Q: The target is a rhodanese domain-containing protein from Eubacteriales, and the binder is a nanobody.

Target sequence: MMNLVKEYFQGIPQDKYGIDLVKFEEMNIKGQLKGYILLDIREREKFNAFRIAGSINIPFREIGANLERIPKDQKIILICNTGFTAAQTSSLLNLLGYQTWTLRDGIEGYIDIGGEVERTRLAA

Starting nanobody: QVQLQESGGGLVQAGGSLRLSCAVSGIIVSLLKMYWYRQAPGKQRELVAIISTGLNTAYADSAKGRFTISRDNTKNTVYLQMDNLKPEDTAVYYCNAKRGSGDYWGQGTQVTVSS

Where do they meet?

A: At a mostly helical site. Target V22, I29 and I113 offer hydrophobic surface among acidic D20, E25, E26 and D112 and basic K30 and R104. Numbering runs sequentially along each chain, without an antibody scheme. Every structure and outcome here is computed, and nothing is measured in a lab.

Q: Binder Y35, in CDR1, hydrogen-bonds to target E25 and rests against E25 and I29. Does Y35V weaken or strengthen the grip?

A: It greatly weakens the predicted grip. The mutant has no reliable placement on the target, probably because valine lacks both the ring's reach and its hydroxyl.

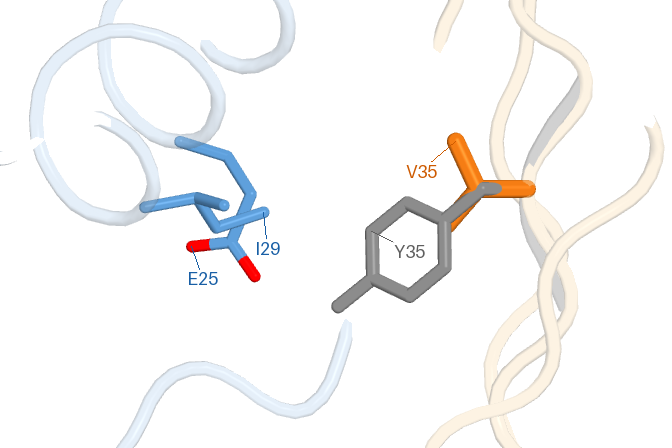
Y35V is overlaid on the earlier pose near target E25 and I29, with the old side chain gray, the new one orange and target residues blue. Each close-up shows one of several predicted models, with close polar atoms joined by dashes; a bond that most other predictions lack is treated as absent in the text.

Q: In CDR2, S52 hydrogen-bonds to the target's D112 backbone and touches I113, while binder Y59 grazes target D20 and V22. Does S52A/Y59A bind less well than the starting design?

A: No, it is predicted to bind better and becomes the best design so far. A52 loses the hydrogen bond but still meets target I113, and A59 remains marginal. Binder A60 and D61 now settle against target V22 and D20, respectively. Smaller side chains may allow closer seating, though neither mutation can be credited alone.

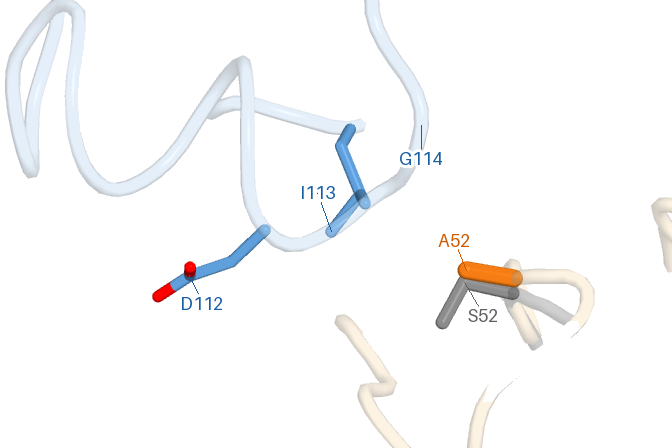
S52A is shown with target D112, I113 and G114.

Q: That new A52 lies against target I113. Judge A52P: does binding drop?

A: Yes, predicted binding drops sharply, with no dependable pose. Proline restricts the backbone and removes its amide hydrogen, which may distort CDR2.

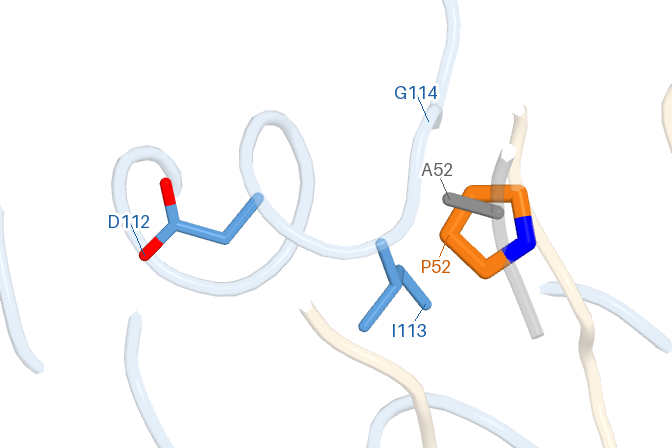
A52P is shown beside target D112, I113 and G114.

Q: N56, in CDR2, touches target D112 and hydrogen-bonds to its backbone. What does N56D do to the grip?

A: It weakens it severely in the prediction, leaving the pose uncertain. Aspartate cannot donate a hydrogen bond as asparagine's amide does, and its charge probably repels D112.

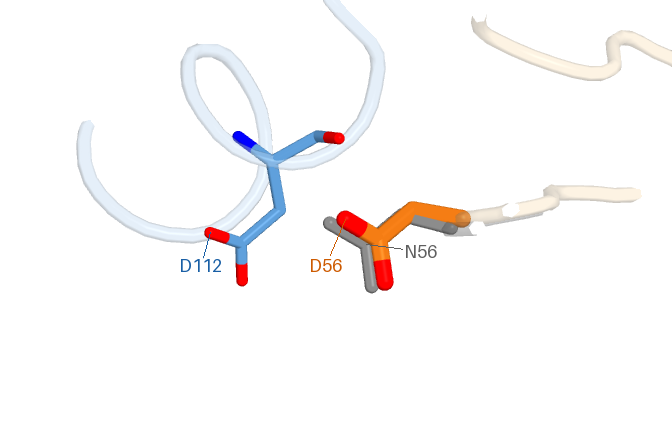
N56D is shown with target D112.

Q: K33, in CDR1, forms a salt bridge with target E25, hydrogen-bonds to the I113 backbone and touches G114. I50, in CDR2, contacts target V22, E25 and I113. Does K33E/I50V bind less well than the best design so far?

A: Yes, far less well by prediction, and no convincing complex emerges. An acid facing E25 is a plausible cause, but the smaller valine could matter too.

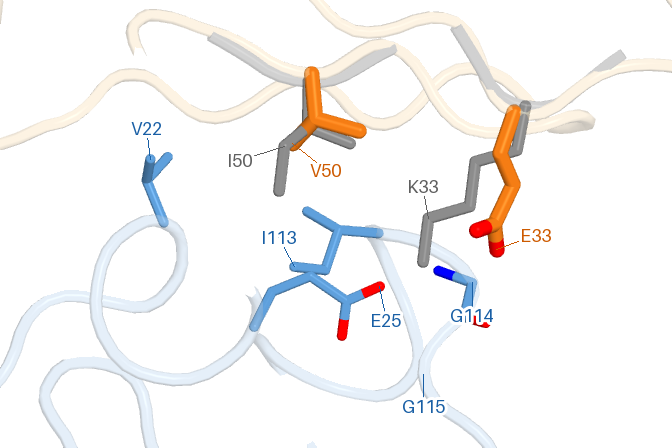
K33E/I50V is overlaid on the earlier pose near target V22, E25, I113 and G114.

Q: Y35 bonds to target E25 and touches I29, while binder A52 meets target I113. Does binding drop with Y35R/A52D?

A: Yes, computed binding drops steeply, without a settled pose. Arginine might complement E25 but may not replace the ring's fit, and aspartate brings charge to a hydrophobic contact. Their effects cannot be separated.

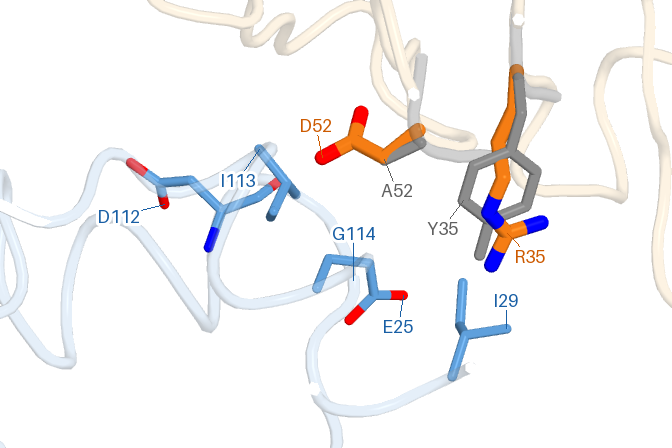
Y35R/A52D is overlaid on the earlier pose near target E25, I29, D112 and I113.

Q: I50 rests on target V22, E25 and I113, and binder A59 brushes target D20 and V22. Does I50G/A59V loosen or tighten the grip?

A: The modelled grip is far looser, with no trustworthy placement. Glycine probably leaves a hollow where isoleucine sat, although A59V may contribute.

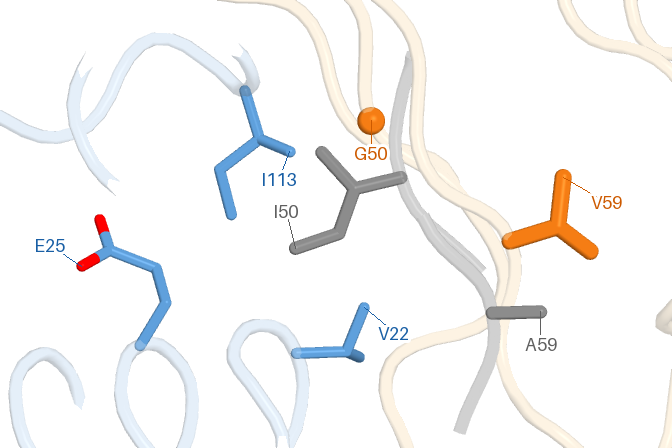
I50G/A59V is shown with target V22, E25 and I113.

Q: K98, in CDR3, leans on target I29. Does K98V bind less well than the best design so far?

A: Yes, it is predicted to bind less well. V98 makes no consistent target contact. Lysine's long hydrocarbon stretch seems to reach I29 where valine, though hydrophobic, falls short.

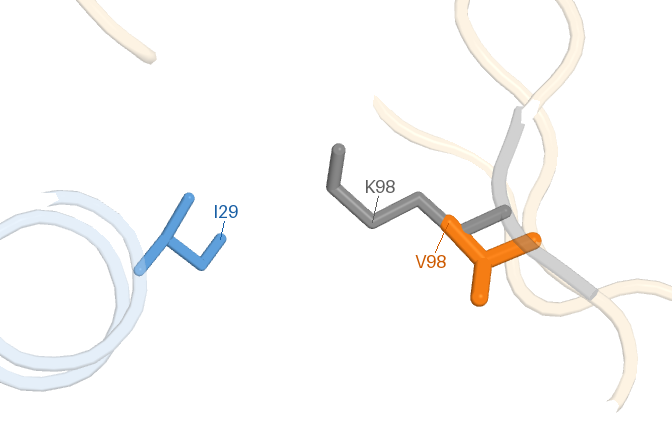
K98V is shown with target I29.

Q: N56 bonds to the target's D112 backbone, and binder A58 only skims target V22 and I113. Judge N56T/A58N: does binding drop?

A: Yes, it drops heavily in the prediction, and the pose is unresolved. Threonine may be too short for that bond, or the new asparagine may crowd a hydrophobic patch.

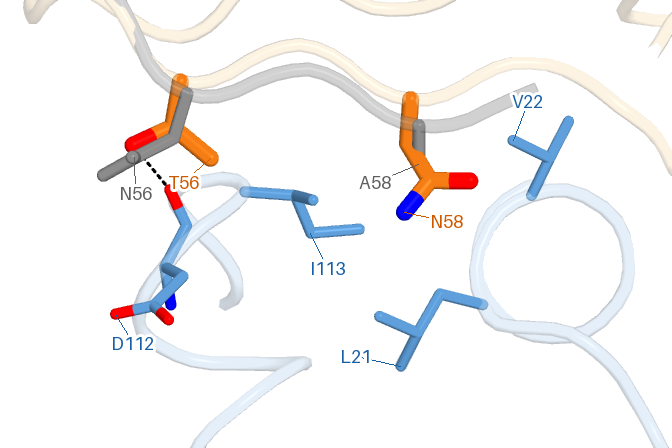
N56T/A58N is shown with target L21, V22, D112 and I113.

Q: Take I50V alone, where isoleucine meets target V22, E25 and I113. Is the grip weaker or stronger?

A: Much weaker, as computed, with no reliable pose. Valine is only one carbon smaller, which suggests a very exact fit. It also means the K33E/I50V result cannot simply be blamed on charge reversal.

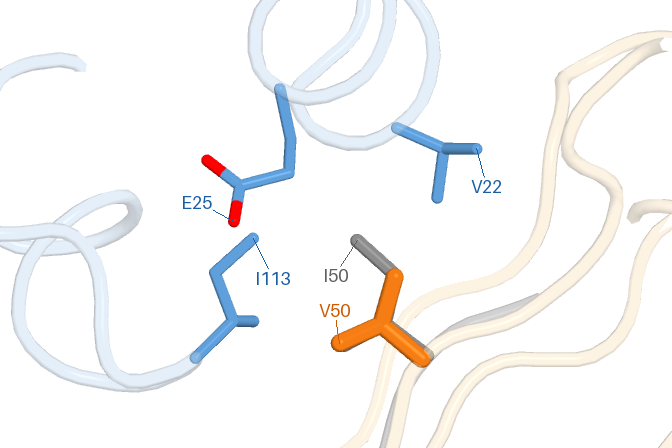
I50V is shown with target V22, E25 and I113.

Q: L55, in CDR2, has no stable contact with the target. Does L55G bind less well than the best design so far?

A: No, it binds better in the prediction, so L55G is carried forward with S52A/Y59A. G55 has no stable contact either, so contacts don't explain the gain. Glycine might ease the turn beside binder N56.

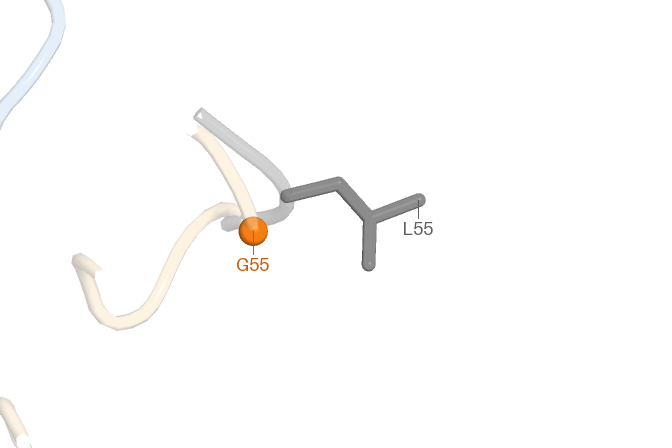
L55G is shown with no target residue close enough to draw.

Q: I28, in CDR1, also makes no lasting target contact. Does binding drop with I28A?

A: No, predicted binding climbs, and this mutant becomes the best design so far. A28 doesn't engage the target either, and the contacts offer no explanation.

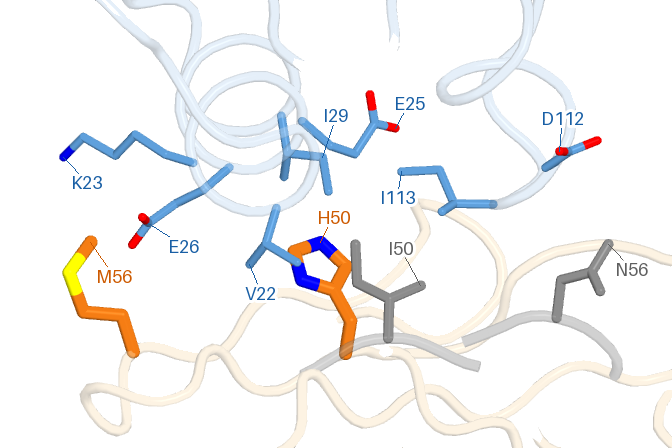
The view of I50H/N56M includes target V22, E25, D112 and I113.

Wait, I50H/N56M comes before I28A in the order, so it is compared with the design carrying only S52A/L55G/Y59A.

Q: In that design, I50 touches target V22 and E25, and binder N56 bonds to the target's D112 backbone. Does binding drop with I50H/N56M?

A: Yes, predicted binding drops greatly, with no credible pose. Histidine may fit poorly against V22, and methionine cannot donate the hydrogen bond, so either could be responsible. Neither is kept, and I28A is the next mutation carried forward.

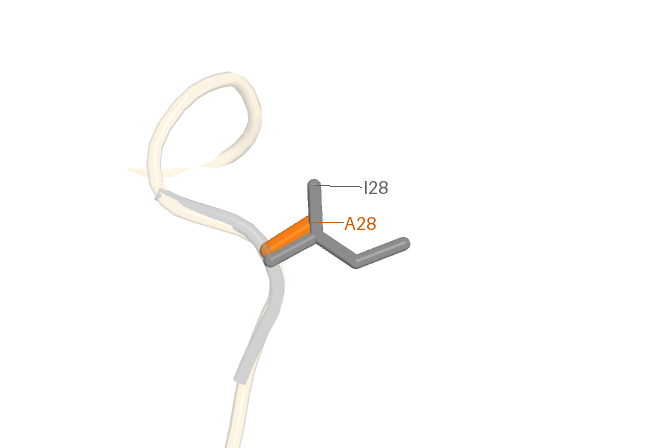
I28A is shown with no target residue near enough to draw.

Q: With I28A in place, Y35 still hydrogen-bonds to target E25 and lies against E25 and I29. Does Y35W weaken or strengthen the grip?

A: It greatly weakens the predicted grip. W35 only grazes those residues, and the hydrogen bond is gone. An aromatic ring alone seems insufficient without tyrosine's shape and hydroxyl.

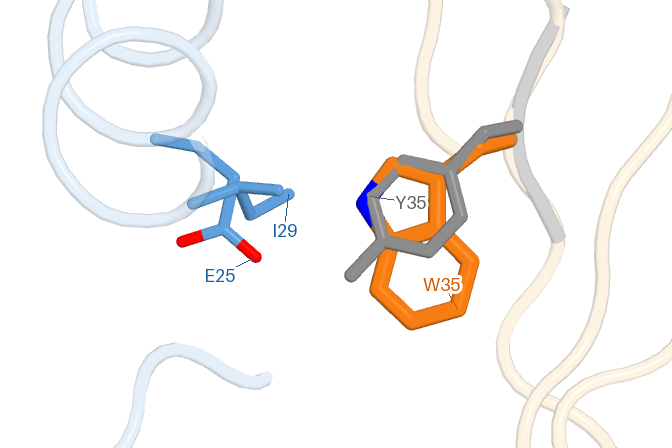
Y35W is shown with target E25 and I29.

Q: K33 pairs with target E25 and bonds to the I113 and G114 backbones, while binder I50 meets target V22 and E25. Does K33S/I50V bind less well than the best design so far?

A: Yes, far less well by prediction, with no clear placement. Serine lacks lysine's charge and reach, but I50V alone is already very damaging in an earlier design, so the cost of K33S is unknown.

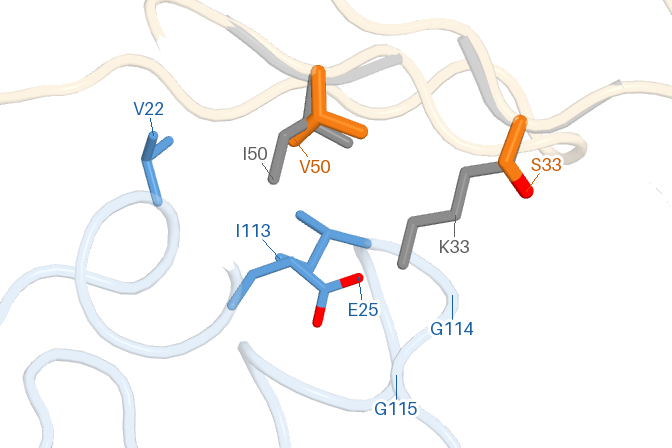
K33S/I50V is overlaid on the earlier pose near target V22, E25, I113 and G114.

Q: N56 still touches target D112 and bonds to its backbone. Judge N56D again, now alongside L55G and I28A: does binding drop?

A: Yes, modelled binding drops sharply again. D56 touches D112 without the hydrogen bond, placing two negative charges together, and binder Y35 loses its packing against target E25. This supports the idea that the position needs a hydrogen-bond donor.

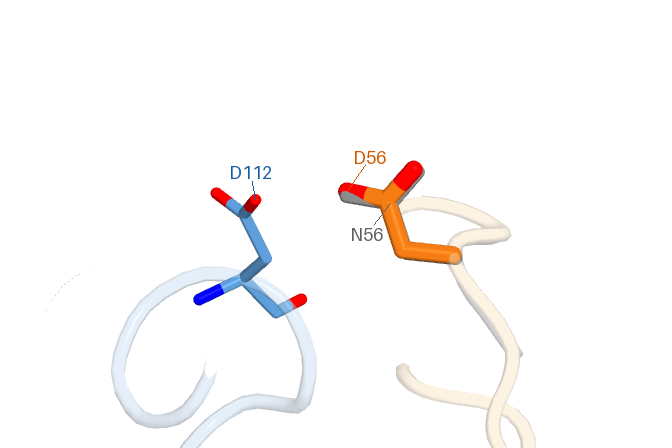
N56D is shown beside target D112.

Q: Which design is best overall?

A: The one carrying I28A/S52A/L55G/Y59A. It is predicted to bind far better than the start, with a confidently modelled interface.

Its sequence: QVQLQESGGGLVQAGGSLRLSCAVSGIAVSLLKMYWYRQAPGKQRELVAIIATGGNTAAADSAKGRFTISRDNTKNTVYLQMDNLKPEDTAVYYCNAKRGSGDYWGQGTQVTVSS

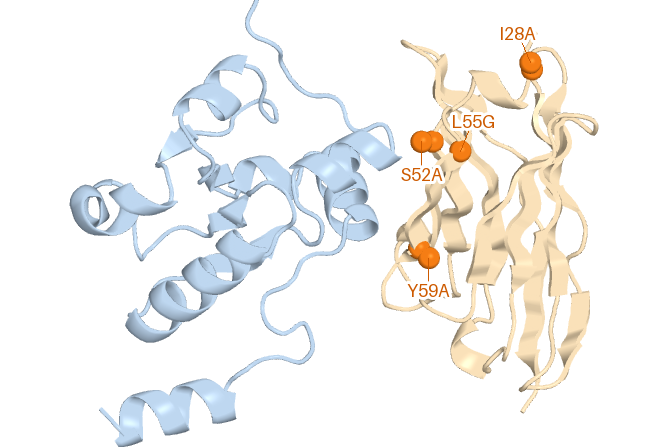
The whole final complex is shown with the target pale blue, the binder pale orange and side chains that differ from the start as orange spheres.

Q: What does this target want from a binder?

A: The predictions favor tyrosine at binder position 35, bonding to target E25 and covering I29, and isoleucine at 50, fitted against target V22 and E25. They favor asparagine at 56 for the target's D112 backbone and a long side chain such as lysine at 98 to reach target I29. Binder K33 supplies a positive partner for target E25, though it is never changed alone.

The framework also takes part in the modelled interface, untested by mutation. R45 bonds through its backbone to target K30, L47 lies across target V22, E25 and E26, A60 meets target V22, and D61 forms a salt bridge with target R104.

Around these contacts the predictions favor small residues: alanines at 52 and 59 as a pair, glycine at 55 and alanine at 28. They disfavor shortening 50 or 98, valine or tryptophan at 35, proline at 52, and a negative charge at 56 beside target D112.